Designing a nanobody against the ATP synthase epsilon chain

The chemical problem at this site is that small nonpolar patches lie among many acidic side chains. A binder has to cover the patches without stranding the carboxylates, which are costly to pull out of water unless they get a new partner. The target is the ATP synthase epsilon chain from Verrucomicrobiota, and the binder is a nanobody. All structures and outcomes here come from a model's prediction and scoring of the interface, with nothing measured.

Target: MPLSLEIITPEGVAWSGKDIDSVVMPARDGEIEILPGHIPLITMLNAGRIGIKKGADEEDLAIDKGYARCMGDVVSVLTEAAIEVENIDYAAAEDAKNEALKAIEQAKLNRNLDEIEIERLEAIARFSIAQLLAKGKK

Starting nanobody: QVQLQESGGGLVQAGGSLRLSCAASGSISSGDIMTWYRQAPGKQREWVATMISERTPIYASSVEGRFTLSRDNAKNTVYLQMNSLKPEDTAVYYCNLQTRTRYYWGQGTQVTVSS

Numbering runs sequentially along each chain and follows no antibody scheme. Every change is made in the nanobody, and each round is compared with the best design so far.

Round 1 is S53Q in CDR2, where serine hydrogen bonds to target E117. The result is far inferior by the score. Glutamine finds no lasting partner, binder W47 and T50 lose their bonds to target E99, and binder I52 leaves target L121. The longer polar side chain seems to unsettle its neighbors.

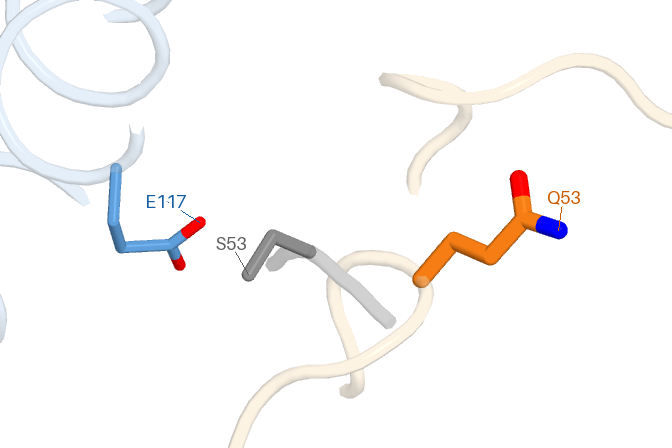
S53Q beside target E117, with the old side chain gray, the new one orange and target residues blue. These views use one predicted model apiece and draw its polar contacts as dashes; some don't hold up in repeat predictions, and the text doesn't count them.

Round 2 tries Q98M in CDR3, where glutamine only grazes target I83, A96, F127 and Q131. By the score, this is inferior. Methionine rests against target A96 and binder W47 gains contact with target D95, so the contacts don't explain the loss.

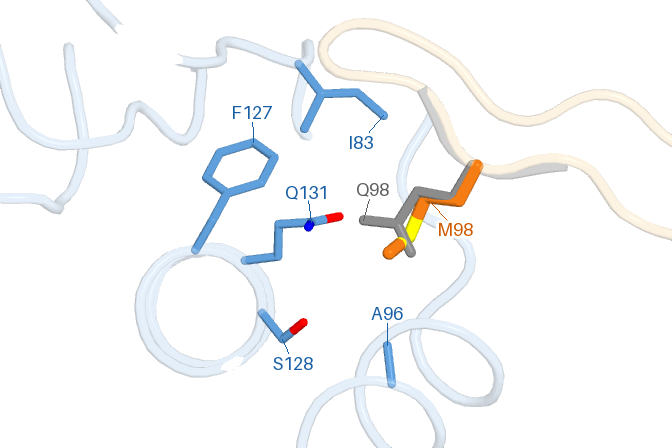
Q98M among target I83, A96, F127 and Q131.

Round 3, T50G, removes a CDR2 side chain that lies against target E99 and hydrogen bonds to it. The score is about level. Glycine makes no stable contact, and binder W47 and I52 lose some of theirs, but W47 picks up target D95 and binder T101 picks up target A14. These gains may offset the losses. The starting design stays.

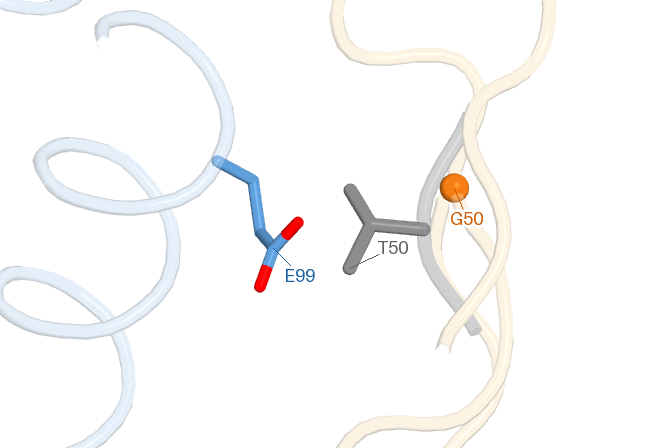
T50G next to target E99.

Round 4 pairs I58K with Q98L. In CDR2, I58 sits against target E99, K102 and A103, while binder Q98 has only its glancing contacts. The pair proves far inferior by the score. The model cannot place the nanobody reliably, and neither change can be blamed alone.

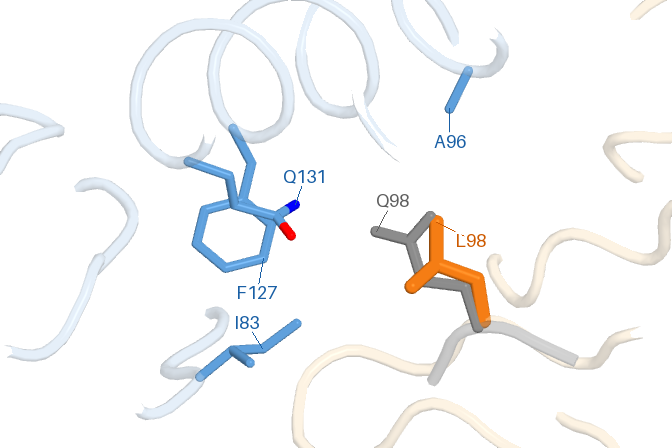
Q98L laid onto the earlier design's pose, near target I83, A96, F127 and Q131.

Round 5 is I52L, at a CDR2 residue nestled among target A96, E99, A100, L121 and I124. This variant is superior by the score and is carried forward. Leucine gives up A96, keeps the rest and adds a backbone hydrogen bond to target R120, while binder T56 settles against target L121. Moving the side chain's branch away from the backbone probably lets the loop fit these helices more closely.

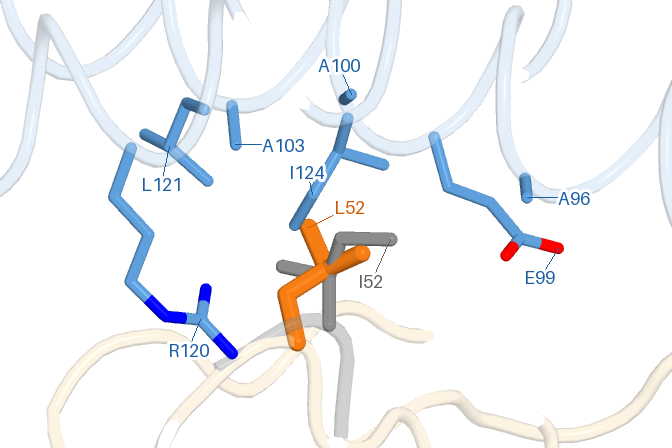
I52L among target A96, E99, A100, R120, L121 and I124.

Round 6 makes Y103H in CDR3. The tyrosine covers target I83, I88, D89 and A92 and hydrogen bonds to target Q131. Histidine comes out inferior by the score. It keeps most of these contacts and bonds to the D89 backbone, but no longer reaches A92. Binder Q98 and W105 also gain contacts, so the larger ring's coverage may matter more than the additions.

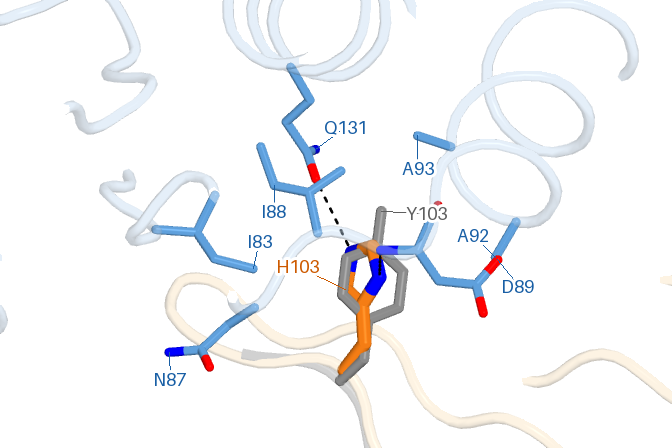
Y103H with target I83, I88, D89, A92 and Q131.

Round 7 tries I58W, replacing the isoleucine that meets target E99, K102 and A103. By the score it is far inferior. Tryptophan lies against target K102, A103 and Q106 and loses E99, which suggests that a broad, rigid ring fits this helix poorly.

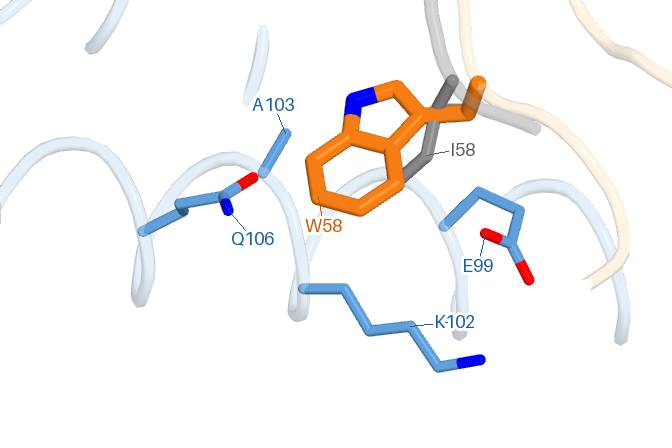
I58W beside target E99, K102, A103 and Q106.

Round 8 combines R55F in CDR2 with R102H in CDR3. The first arginine forms a salt bridge with target D114, and the second just brushes target I83. The combination is inferior by the score. Phenylalanine leans on target E117 with the bridge gone, and histidine remains marginal. Removing two positive charges near an acidic surface is a plausible cause, though their shares are unknown.

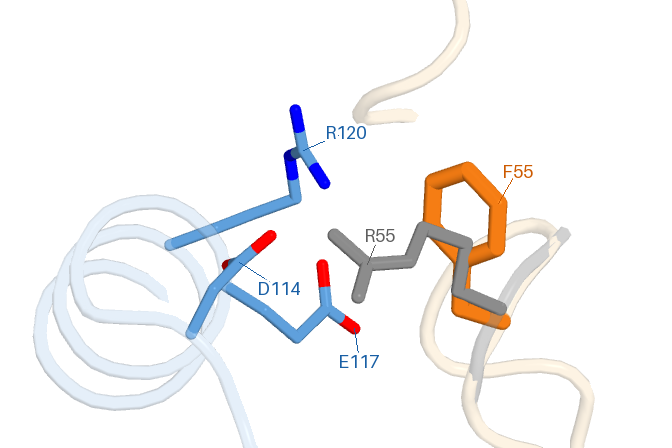
R55F near target D114, E117 and R120.

Round 9 joins R55L to Q98M, altering the bridge to target D114 and the lightly engaged glutamine. The score marks this as inferior. Leucine hardly reaches target E117, while methionine contacts target A92 and A96. The lost bridge may hurt, but Q98M was already unfavorable alone.

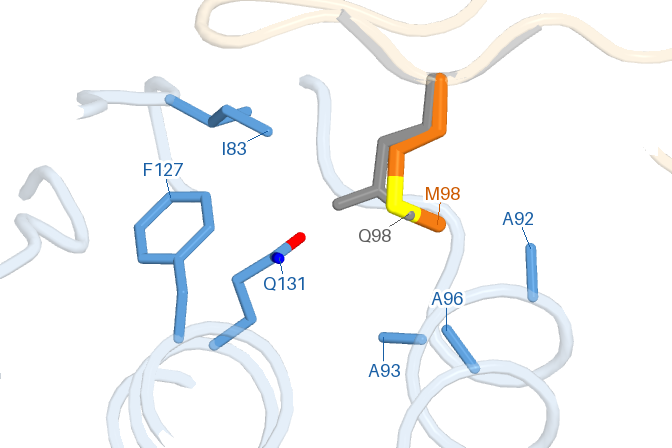
Q98M among target I83, A92, A96, F127 and Q131.

Round 10 brings I33V in CDR1 and R100P in CDR3. The isoleucine touches target I124. The arginine lies along target P10, E11 and A81, forms a salt bridge with E80, and makes hydrogen bonds involving backbone atoms with E11, E80 and A82. Together the changes are far inferior by the score. Valine still reaches I124, but proline keeps only the E11 and A81 packing and the A82 bond. Lacking both a charge and a backbone NH, it likely cannot sustain the network.

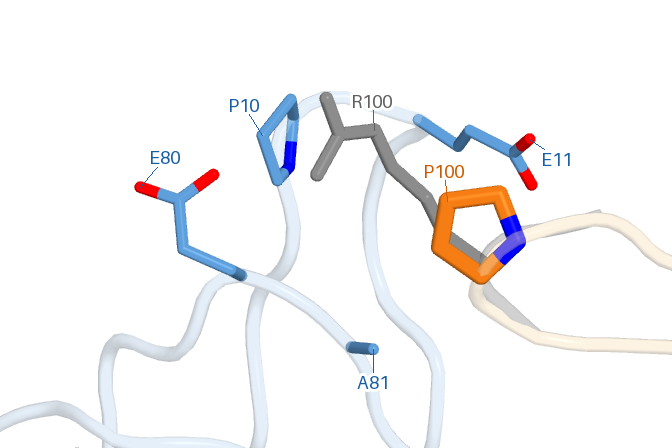
R100P against target P10, E11, E80 and A81.

Round 11 tests L52G with R102I. The leucine contacts target E99, A100, R120, L121 and I124, and the arginine skims target I83. This design is far inferior by the score, with no dependable binding geometry. Emptying the leucine's niche is the likelier cause, although it is not tested alone.

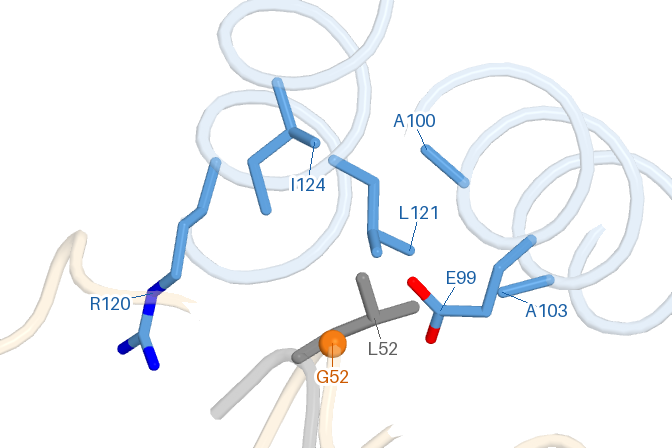
L52G among target E99, A100, R120, L121 and I124.

Round 12 takes I33V by itself, at the contact with target I124. The score hardly moves, and isoleucine stays. Valine makes the same contact, which points to R100P as the source of the loss in round 10.

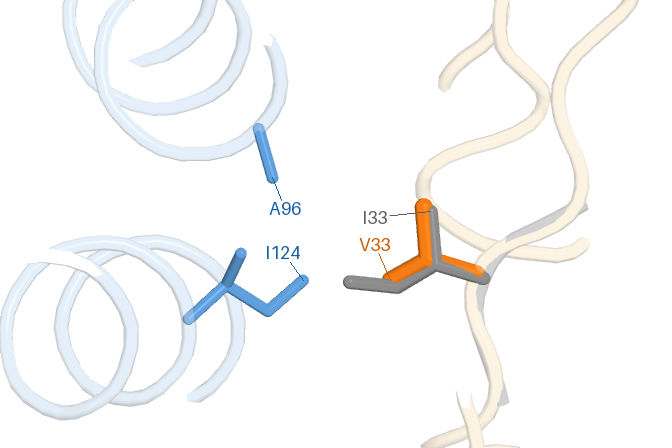
I33V near target A96 and I124.

Round 13 is S53L, again replacing the serine bonded to target E117. It is roughly even by the score and is not kept. Leucine trades the bond for packing against target R120, L121 and I124. That may be the compensation glutamine lacked, though glutamine was tried before I52L.

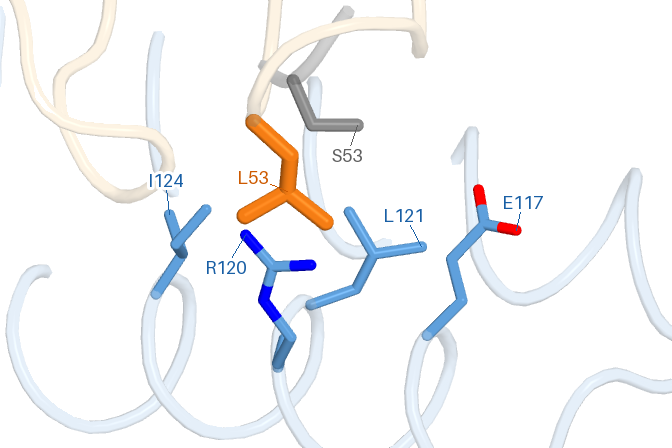
S53L with target E117, R120, L121 and I124.

Round 14 combines G31Y in CDR1 with T99R in CDR3. The glycine is just within reach of target R120, and the threonine of target E11 and I83. The outcome is far inferior by the score. No trustworthy placement emerges, so crowding by two much larger side chains is only a guess.

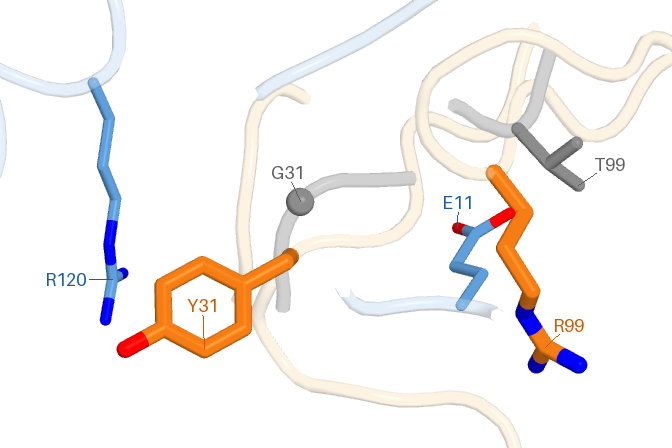
G31Y and T99R near target E11 and R120.

Round 15 pairs S29L in CDR1 with I58R. The serine has no regular partner, and the isoleucine rests on target E99, K102 and A103. By the score this is superior, and both changes are kept. Leucine only grazes target E11. Arginine preserves the old packing and adds a salt bridge to target E99 and a hydrogen bond to target Q106. Its flexible stem and forked, charged tip look like the explanation, but neither change is isolated. Lysine here fared badly alongside Q98L, so charge alone may not suffice.

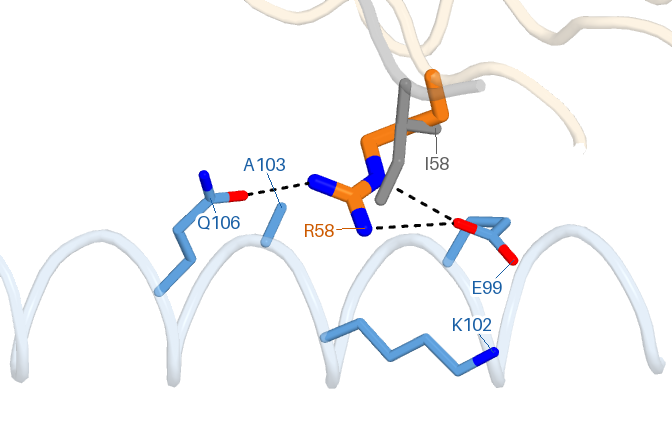
I58R beside target E99, K102, A103 and Q106.

Round 16 tries G31A and T101M. The glycine skims target R120, while the CDR3 threonine touches target T9 and A14 and hydrogen bonds to target E11. The score is essentially unchanged, so neither is adopted. Methionine spreads over target T9, E11, G12 and A14, binder R100 gains a salt bridge to E11, and binder Y37 meets target A92, perhaps balancing the lost bond. Alanine stays peripheral.

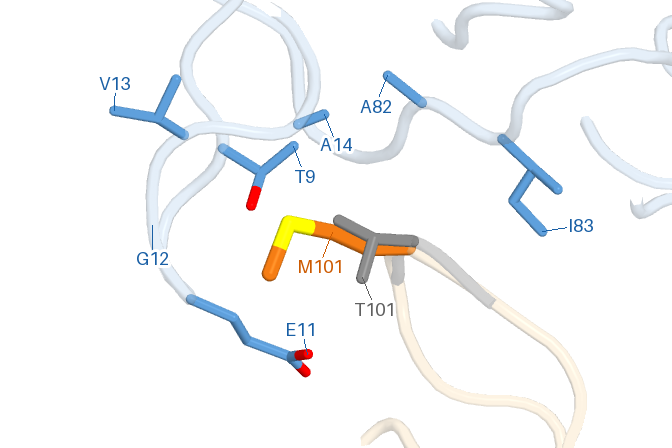
T101M along target T9, E11, G12 and A14.

The best design overall carries S29L, I52L and I58R. It is far superior to the start by the score, and its interface is predicted with confidence.

Final nanobody: QVQLQESGGGLVQAGGSLRLSCAASGSILSGDIMTWYRQAPGKQREWVATMLSERTPRYASSVEGRFTLSRDNAKNTVYLQMNSLKPEDTAVYYCNLQTRTRYYWGQGTQVTVSS

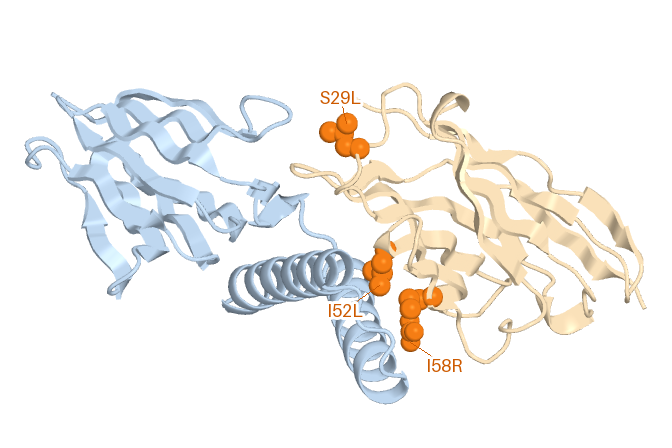
The whole final complex, with the target pale blue, the binder pale orange and side chains that differ from the start as orange spheres.

For this target, the predictions favor close nonpolar packing surrounded by partners for the acids. In CDR2, that means leucine at 52 between the target helices, arginine at 58 facing target E99 and Q106, and probably arginine at 55 for target D114. In CDR3, they favor arginine at 100 by target E11 and E80, and tyrosine at 103 over target I83, I88 and A92. Framework Y37 and R45 pair with target D95 and D89, though neither was varied.

There is some freedom in the binder, since valine at 33, glycine at 50, leucine at 53, and alanine at 31 with methionine at 101 all compute as about neutral. The predictions argue against glutamine at 53, tryptophan at 58, methionine at 98, proline at 100 and histidine at 103. With less certainty, because the changes came in pairs, they also argue against stripping the side chain from 52, removing positive charges, or putting large residues at both 31 and 99.